User: The target is a rhodanese-related sulfurtransferase from Hoeflea.
Target sequence: MYWKQTRRQFLGAAAMLMITPHPAAASGLRDVTPRDAYEALETDPSIVVLDIRTPFEFKRGHIEGAINIDFYAKDFADRIMALEPGRTYVMYCHAGGRSHALMRAFTRTDFKDVMHIPAGFSGWRRERLPYVR
Starting nanobody, numbered sequentially along the chain: QVQLQESGGGLVQAGGSLRLSCAASGSISRFDEVGWYRQAPGKEREFVAGILAGGFTDYADSVKGRFTISRDNDTVYLQMNSLKPEDTAVYYCAAARYDSYSSDSEYQYWGQGTQVTVSS

The two are predicted to dock like this:
């Protein structure tokens, strides 16, 4: 079951909630579930998957096709800013802390369309979604 | 136990500059994010600037273009130029480490603050 949602508390008039399910088809900087991200990736192969975990974490398993840019690398910001800002991204870390920090930074950039998975790769695995080594 | 220590506050005339420093009892480089907040009397604490371990920076709109956050291996700095009386506040350094269980970027460590006073 699902409807329109965007805010935690939706108890204004109409606030709830609401609306049809919105798969991650909307644009903008936004949080999505692992399942919604997966469905978006199945629908649009042009979406760039950005994994900001360490190389060690990445090698133990990651979303197929992900680009790994280590959050802790000295050149992290340079490598992120070298990406094409007009593309659509799915972006995640392990559990959401690092990736949430990057989402805040994105508000000050030309990146316009980023699906953040706050549940991270741990949530991806909990949902038993496919991944590679 | 990690301790954050601010320095560099003081009294300066409007239009002047100050540089704040934040150091940790260990190494500042082990934090994933370090930021500056400020609180004027009777006001809520507000975000000023932040820097990620990888070098991304972020600024409040009110300081953008006047303040610069930067880092070396040991210290995070806040260069404050073109200071205005409205910048008068206690400035706090804050830091975060993200672990496998963290679902957001809450700051876990805070310094004691350093006073900045900008006179007209």
């Amino acid at each position: 079951m699902y409807w329109k949602q965007t805010r935690r508390q939706f108890l204004g008039a109409a606030a709830m909630l609401m609306i049809t399910p919105h798969p991650a088809a909307a644009s903008g900087l936004r949080d999505v579930t692992p399942r919604d991200a997966y469905e978006a990736l199945e629908t649009d192969p042009s979406i760039v998957v950005l994994d900001i975990r360490t190389p060690f974490e990445f090698k133990r398993g990651h979303i197929e096709g992900a680009i790994n840019i280590d959050f802790y690398a000295k050149d992290f910001a340079d490598r992120i800013m070298a990406l094409e800002p007009g593309r659509t991204y799915v972006m995640y870390c392990h559990a959401g802390g690092r990736s949430h920090a990057l989402m805040r930074a994105f508000t000050r950039t030309d990146f316009k369309d980023v699906m953040h998975i706050p549940a991270g790769f741990s949530g991806w695995r909990r949902e038993r979604l496919p991944y590679v080594r | 136990q990690v301790q954050l220590q601010e320095s560099g506050g003081g009294l300066v005339q409007a239009g002047g500059s100050l540089r704040l420093s934040c150091a940790a009892s260990g190494s500042i480089s082990r934090f994933d994010e370090v930021g500056w907040y400020r609180q004027a009397p009777g006001k809520e604490r507000e975000f000023v600037a932040g820097i990620l371990a990888g070098g991304f920076t972020d600024y409040a709109d009110s300081v953008k273009g006047r303040f610069t956050i930067s880092r070396d291996n040991d210290t995070v700095y806040l260069q404050m130029n073109s200071l205005k009386p409205e910048d008068t506040a206690v400035y706090y350094c804050a830091a975060a480490r993200y672990d496998s269980y963290s679902s957001d970027s809450e700051y876990q460590y805070w310094g004691q603050g350093t006073q900045v006073t900008v006179s007209s």

Reply: All structures and binding effects here are computed predictions, and none comes from a laboratory measurement.

User: True or false: the L52K variant binds less tightly than the starting design.

Reply: True, predicted binding is far weaker. In CDR2, L52 rests against the target's F71 and A101, whereas lysine yields no reliable pose. This nonpolar patch probably cannot accommodate a charge.

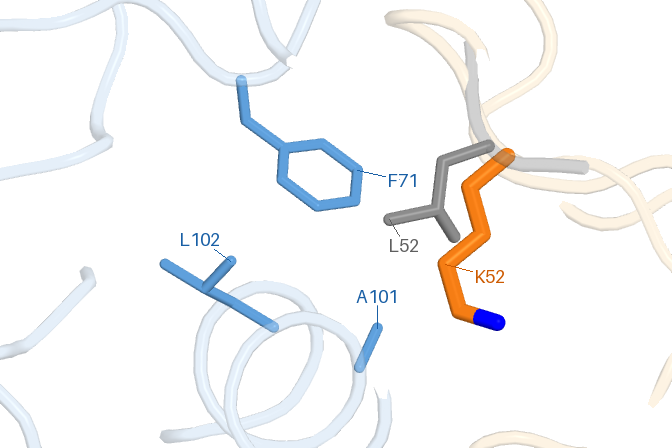
L52K beside the target's F71, A101 and L102, with the old side chain gray, the new one orange and target residues blue. These views use one predicted model apiece and draw its polar contacts as dashes; the text follows the consensus of the predictions, so the two can differ.

User: Is the binder improved by F56M?

Reply: It appears not; predicted binding hardly changes. Methionine at this CDR2 position covers the same helical target residues as phenylalanine: F76, A77, I80, M81, L102 and A105. An aromatic ring seems dispensable here. The starting design remains the incumbent.

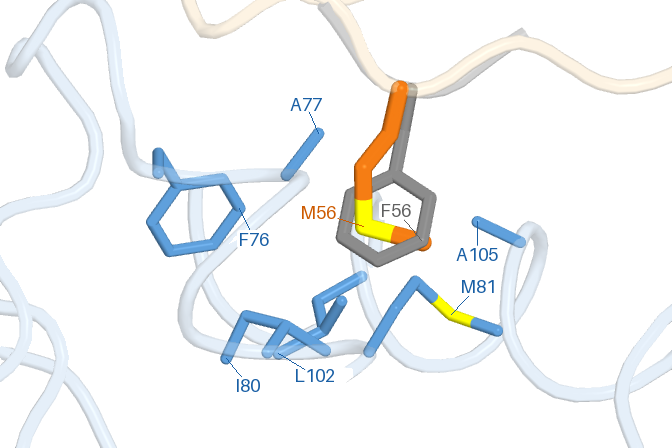
F56M among the target's F76, A77, I80, M81, L102 and A105.

User: Predict the effect of G54F/S102Y on complex formation.

Reply: It is predicted to be strongly disfavoured. G54 in CDR2 and S102 in CDR3 form backbone hydrogen bonds with the target's A77 and G97, respectively, and the variant has no dependable pose. Bulky rings may obstruct such close approaches, though either mutation could be responsible.

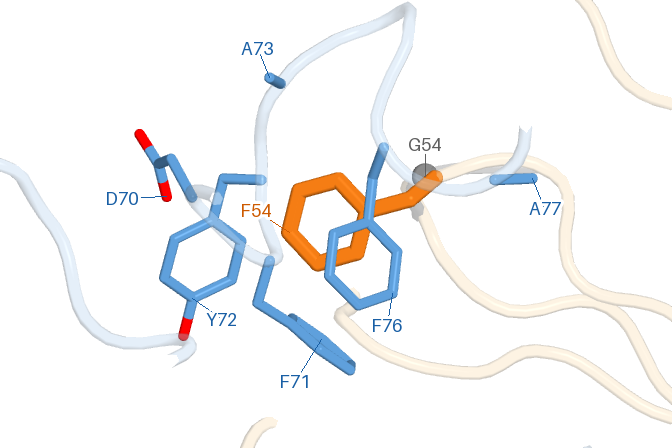
G54F, overlaid on the earlier pose, near the target's F71, Y72 and A77.

User: Is binding preserved, improved or reduced following D99M?

Reply: Greatly improved in the prediction, making this the incumbent. In CDR3, D99 has no stable contact, and methionine only grazes the target's A95, but the pose shifts. The binder's Y101 gains a backbone hydrogen bond to A95 and contact with G96, while its Y98 hydrogen bonds to R104. The bond from S102 and two links to the target's R108 disappear. The benefit may come from resettling the loop.

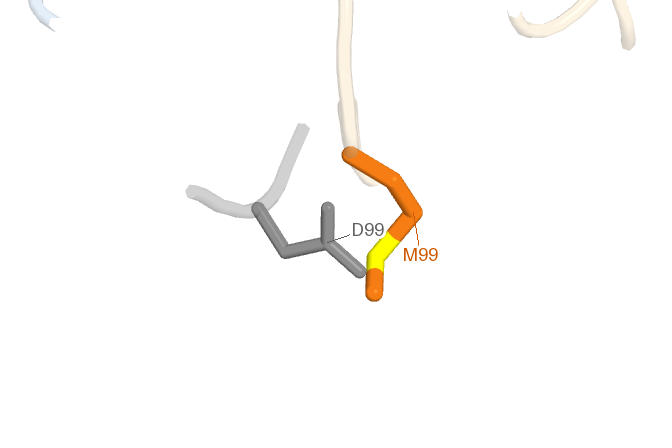
D99M, with no target residue close enough to draw.

User: True or false: the D32L/Y98S variant binds less tightly than the incumbent.

Reply: False; it is predicted to bind more tightly and is carried forward. In CDR1, D32 contacts only the target's Y72, whereas leucine reaches F71, Y72, G97 and R98. The binder's Y98 had lain against G97, R98 and A101 and bonded to R104; serine just brushes G97. As the pose shifts, leucine seems to take over space the tyrosine vacates, so the mutations may cooperate.

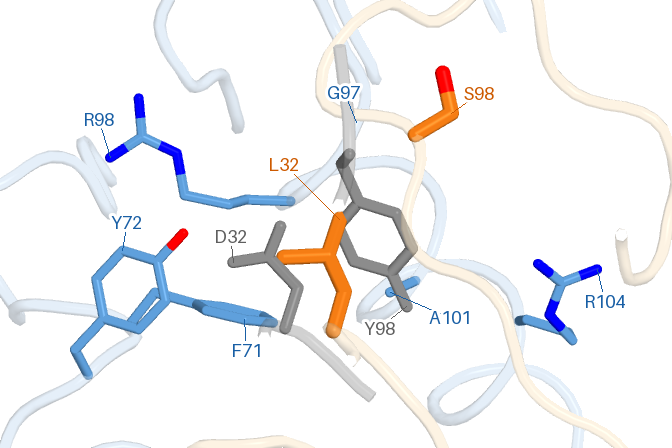
D32L/Y98S with the target's F71, Y72, G97, R98, A101 and R104.

User: Does G55D/S98K improve the binder?

Reply: It appears not; predicted binding falls sharply, with no credible pose. The binder's G55 and S98 only skim the target's A77 and G97, respectively. Larger, charged residues may fit poorly, but these faint contacts leave the cause unclear.

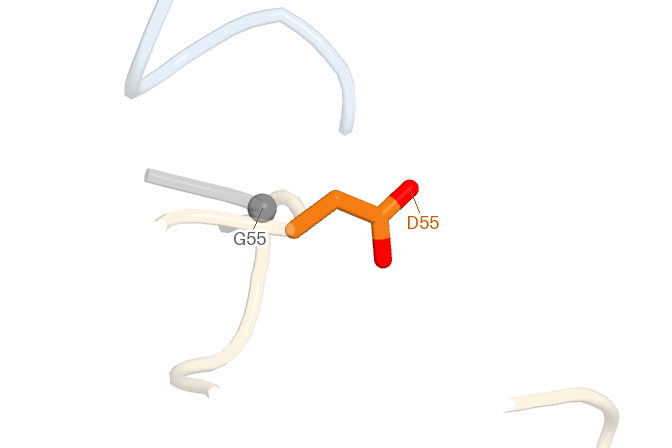
G55D, with no target residue within drawing range.

User: What should E33M/L52V do to complex formation?

Reply: The model strongly disfavours it and finds no convincing pose. Methionine cannot keep the salt bridge from E33 in CDR1 to the target's R104, and valine has less reach than L52, which now touches F71, A101 and L102. Either loss could matter.

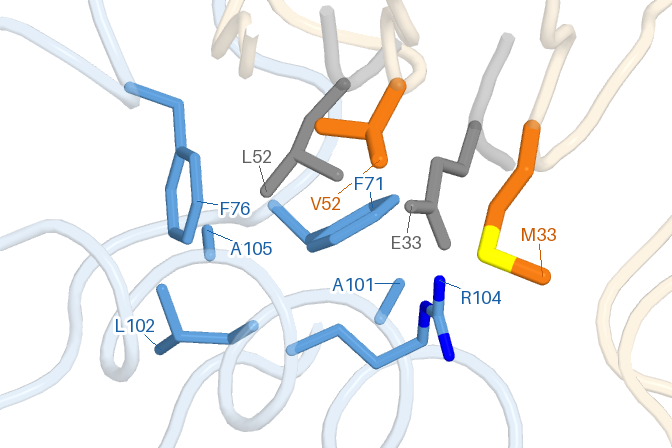
E33M/L52V near the target's F71, A101, L102 and R104.

User: Does S103P/S105N preserve, improve or reduce binding?

Reply: It improves predicted binding and becomes the incumbent. Neither CDR3 position touches the target consistently, before or after, so contacts do not explain the gain. Proline might stiffen the loop, but that is conjecture.

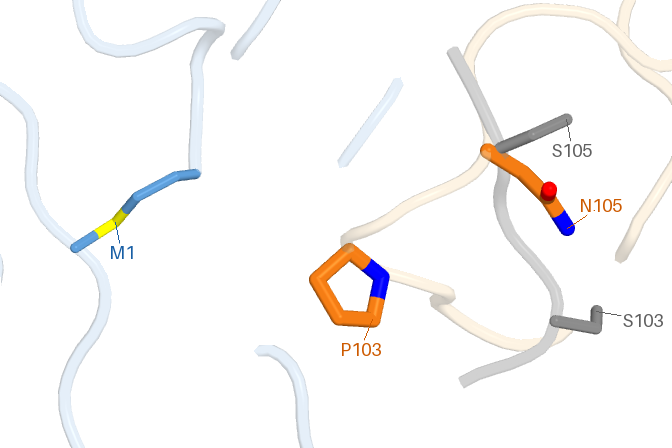
S103P/S105N with the target's M1.

User: True or false: L52Y/F56L weakens binding.

Reply: True, and severely, according to the prediction; no reliable pose emerges. Tyrosine may crowd the site that L52 fills by the target's F71, A101 and L102. Leucine may also cover less of the F76, I80 and M81 patch than F56 does. The two effects cannot be separated.

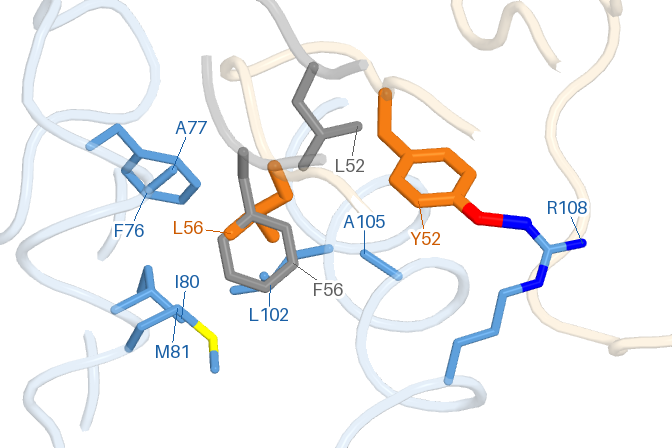
L52Y/F56L with the target's F76, I80, M81, L102 and A105.

User: Is the binder improved by D58F/Y107R?

Reply: It appears so; predicted binding strengthens, and both mutations are kept. In CDR2, F58 gives up the aspartate's salt bridge to the target's R108 but lies along R104, A105 and R108, plausibly against the arginines' hydrocarbon stems. In CDR3, R107 touches R104 as tyrosine did, despite their like charges. Framework K64 also gains a hydrogen bond to the backbone of R108. Neither mutation can be credited alone.

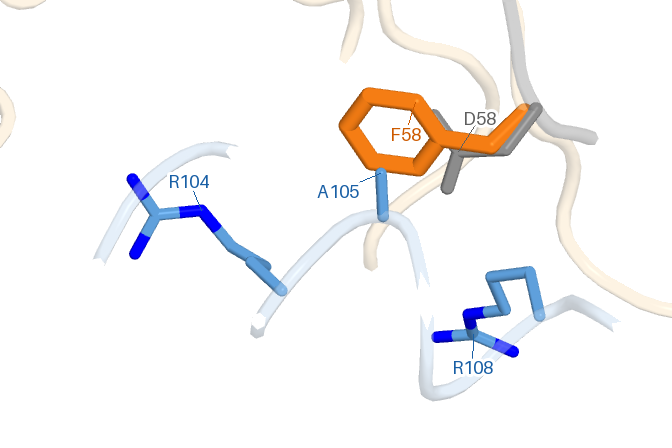
D58F against the target's R104, A105 and R108.

User: Predict how L32D/F58D affects complex formation.

Reply: It is expected to be heavily disfavoured. The restored aspartates recover a hydrogen bond to the target's Y72 and the salt bridge to R108. However, binder position 32 loses G97 and R98, position 58 loses R104, and the binder's M99 loses its hold on G97 and R98. Nonpolar coverage seems worth more than those polar bonds at one or both positions.

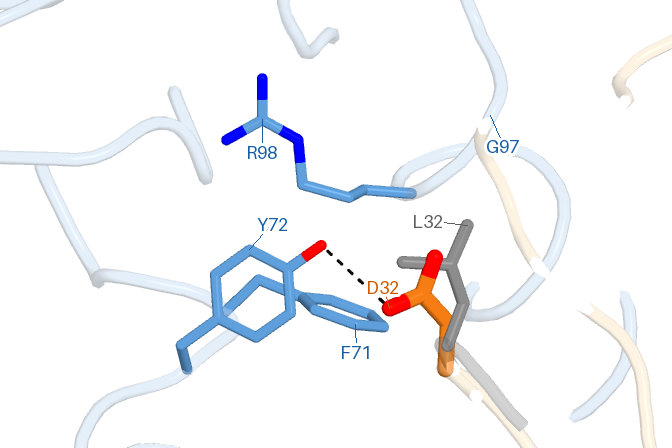
L32D beside the target's F71, Y72, G97 and R98.

User: Is binding preserved, improved or reduced following A53N/Y101S?

Reply: Roughly preserved in the model, so the incumbent stays. In CDR2, N53 touches the target's F71 and Y72 just as alanine does. The binder's Y101 hydrogen bonds to the target's D31 and A95 and meets G96, H100 and P118; serine instead touches A95 and bonds to G97 through its backbone. The pose shifts, and the binder's P103 picks up G96 and H100, perhaps compensating.

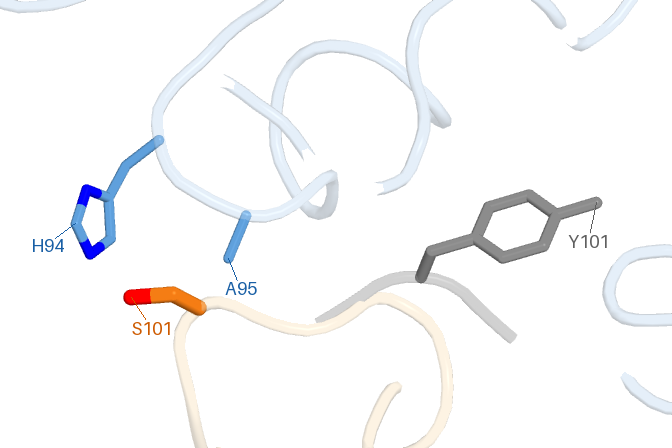
Y101S near the target's H94 and A95, with the old binder overlaid on the new pose.

User: True or false: the L32W/G54N variant binds less tightly than the incumbent.

Reply: True; predicted binding is much weaker, with no trustworthy pose. Tryptophan may overfill the space L32 occupies among the target's F71, Y72, G97 and R98. Asparagine could also disturb G54, whose backbone now hydrogen bonds to F71.

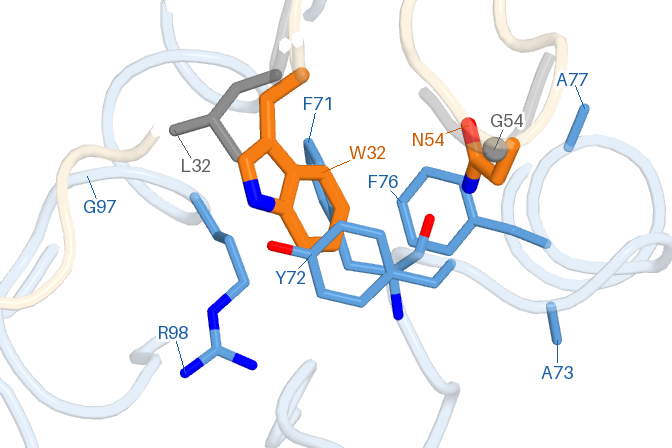
L32W/G54N, overlaid on the earlier pose, near the target's F71, Y72, G97 and R98.

User: Does F56G/Y59Q make a better binder?

Reply: It appears not; predicted binding drops steeply and no pose is well defined. Glycine removes the side chain covering the target's F76, A77, I80, M81, A105 and T109. Since the binder's Y59 only brushes R108, losing F56 is the likelier cause.

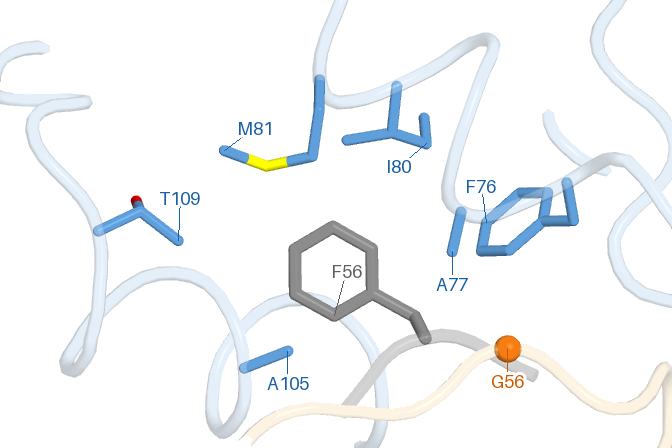
F56G with the target's F76, A77, I80, M81, A105 and T109.

User: How should complex formation respond to L52F/E106D?

Reply: It is predicted to be strongly disfavoured. In CDR3, D106 retains the glutamate's salt bridge to the target's R104. But the pose shifts: F52 leaves the leucine's site for R104, A105 and R108, and the binder's L32 loses F71, Y72 and G97. The ring is probably too large for the original site.

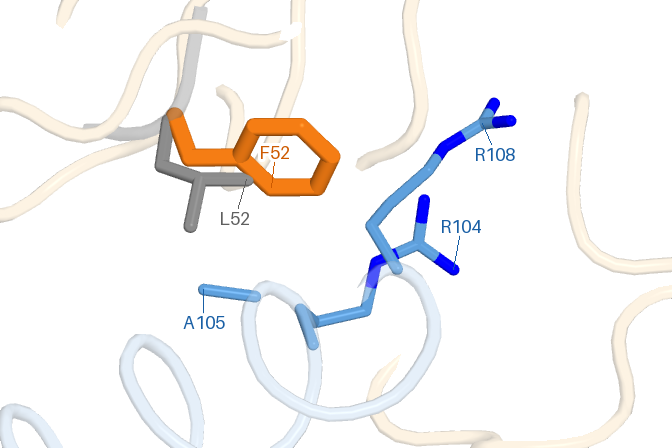
L52F by the target's R104, A105 and R108, with the old binder overlaid on the new pose.

User: Which design is best overall, and what does this target want?

Reply: The best carries D32L/D58F/Y98S/D99M/S103P/S105N/Y107R and is predicted to bind far better than the start, with a confidently modelled interface.
Final sequence: QVQLQESGGGLVQAGGSLRLSCAASGSISRFLEVGWYRQAPGKEREFVAGILAGGFTFYADSVKGRFTISRDNDTVYLQMNSLKPEDTAVYYCAAARSMSYSPDNERQYWGQGTQVTVSS

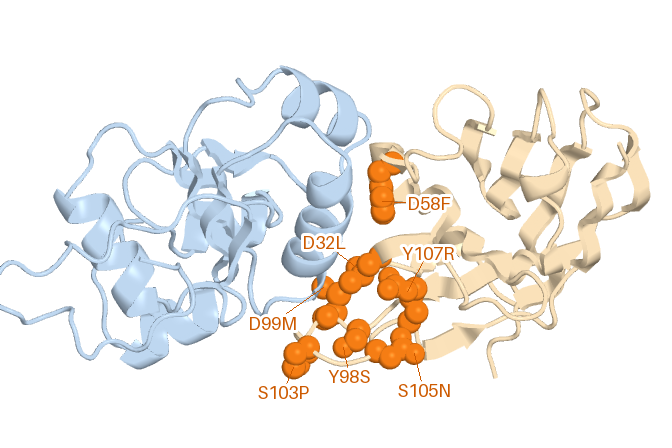
The final complex, with the target pale blue, the binder pale orange and side chains differing from the start as orange spheres.

The predictions favour well-fitted nonpolar side chains: L32 and L52 around the target's F71, phenylalanine or methionine at binder position 56 on the helix spanning F76 to M81, and F58 along R104 to R108. In CDR3, they favour methionine over aspartate at 99 and support S98, P103, N105 and R107, though those four appear only in paired mutations. The binder's E33 and E106 supply salt bridges to the target's R104, while its positions 53 and 101 seem more tolerant.

The predictions argue against replacing L52, enlarging G54, stripping the side chain from 56, or restoring aspartate at both 32 and 58. Apart from L52K, those warnings rest on paired mutations, so individual blame is uncertain.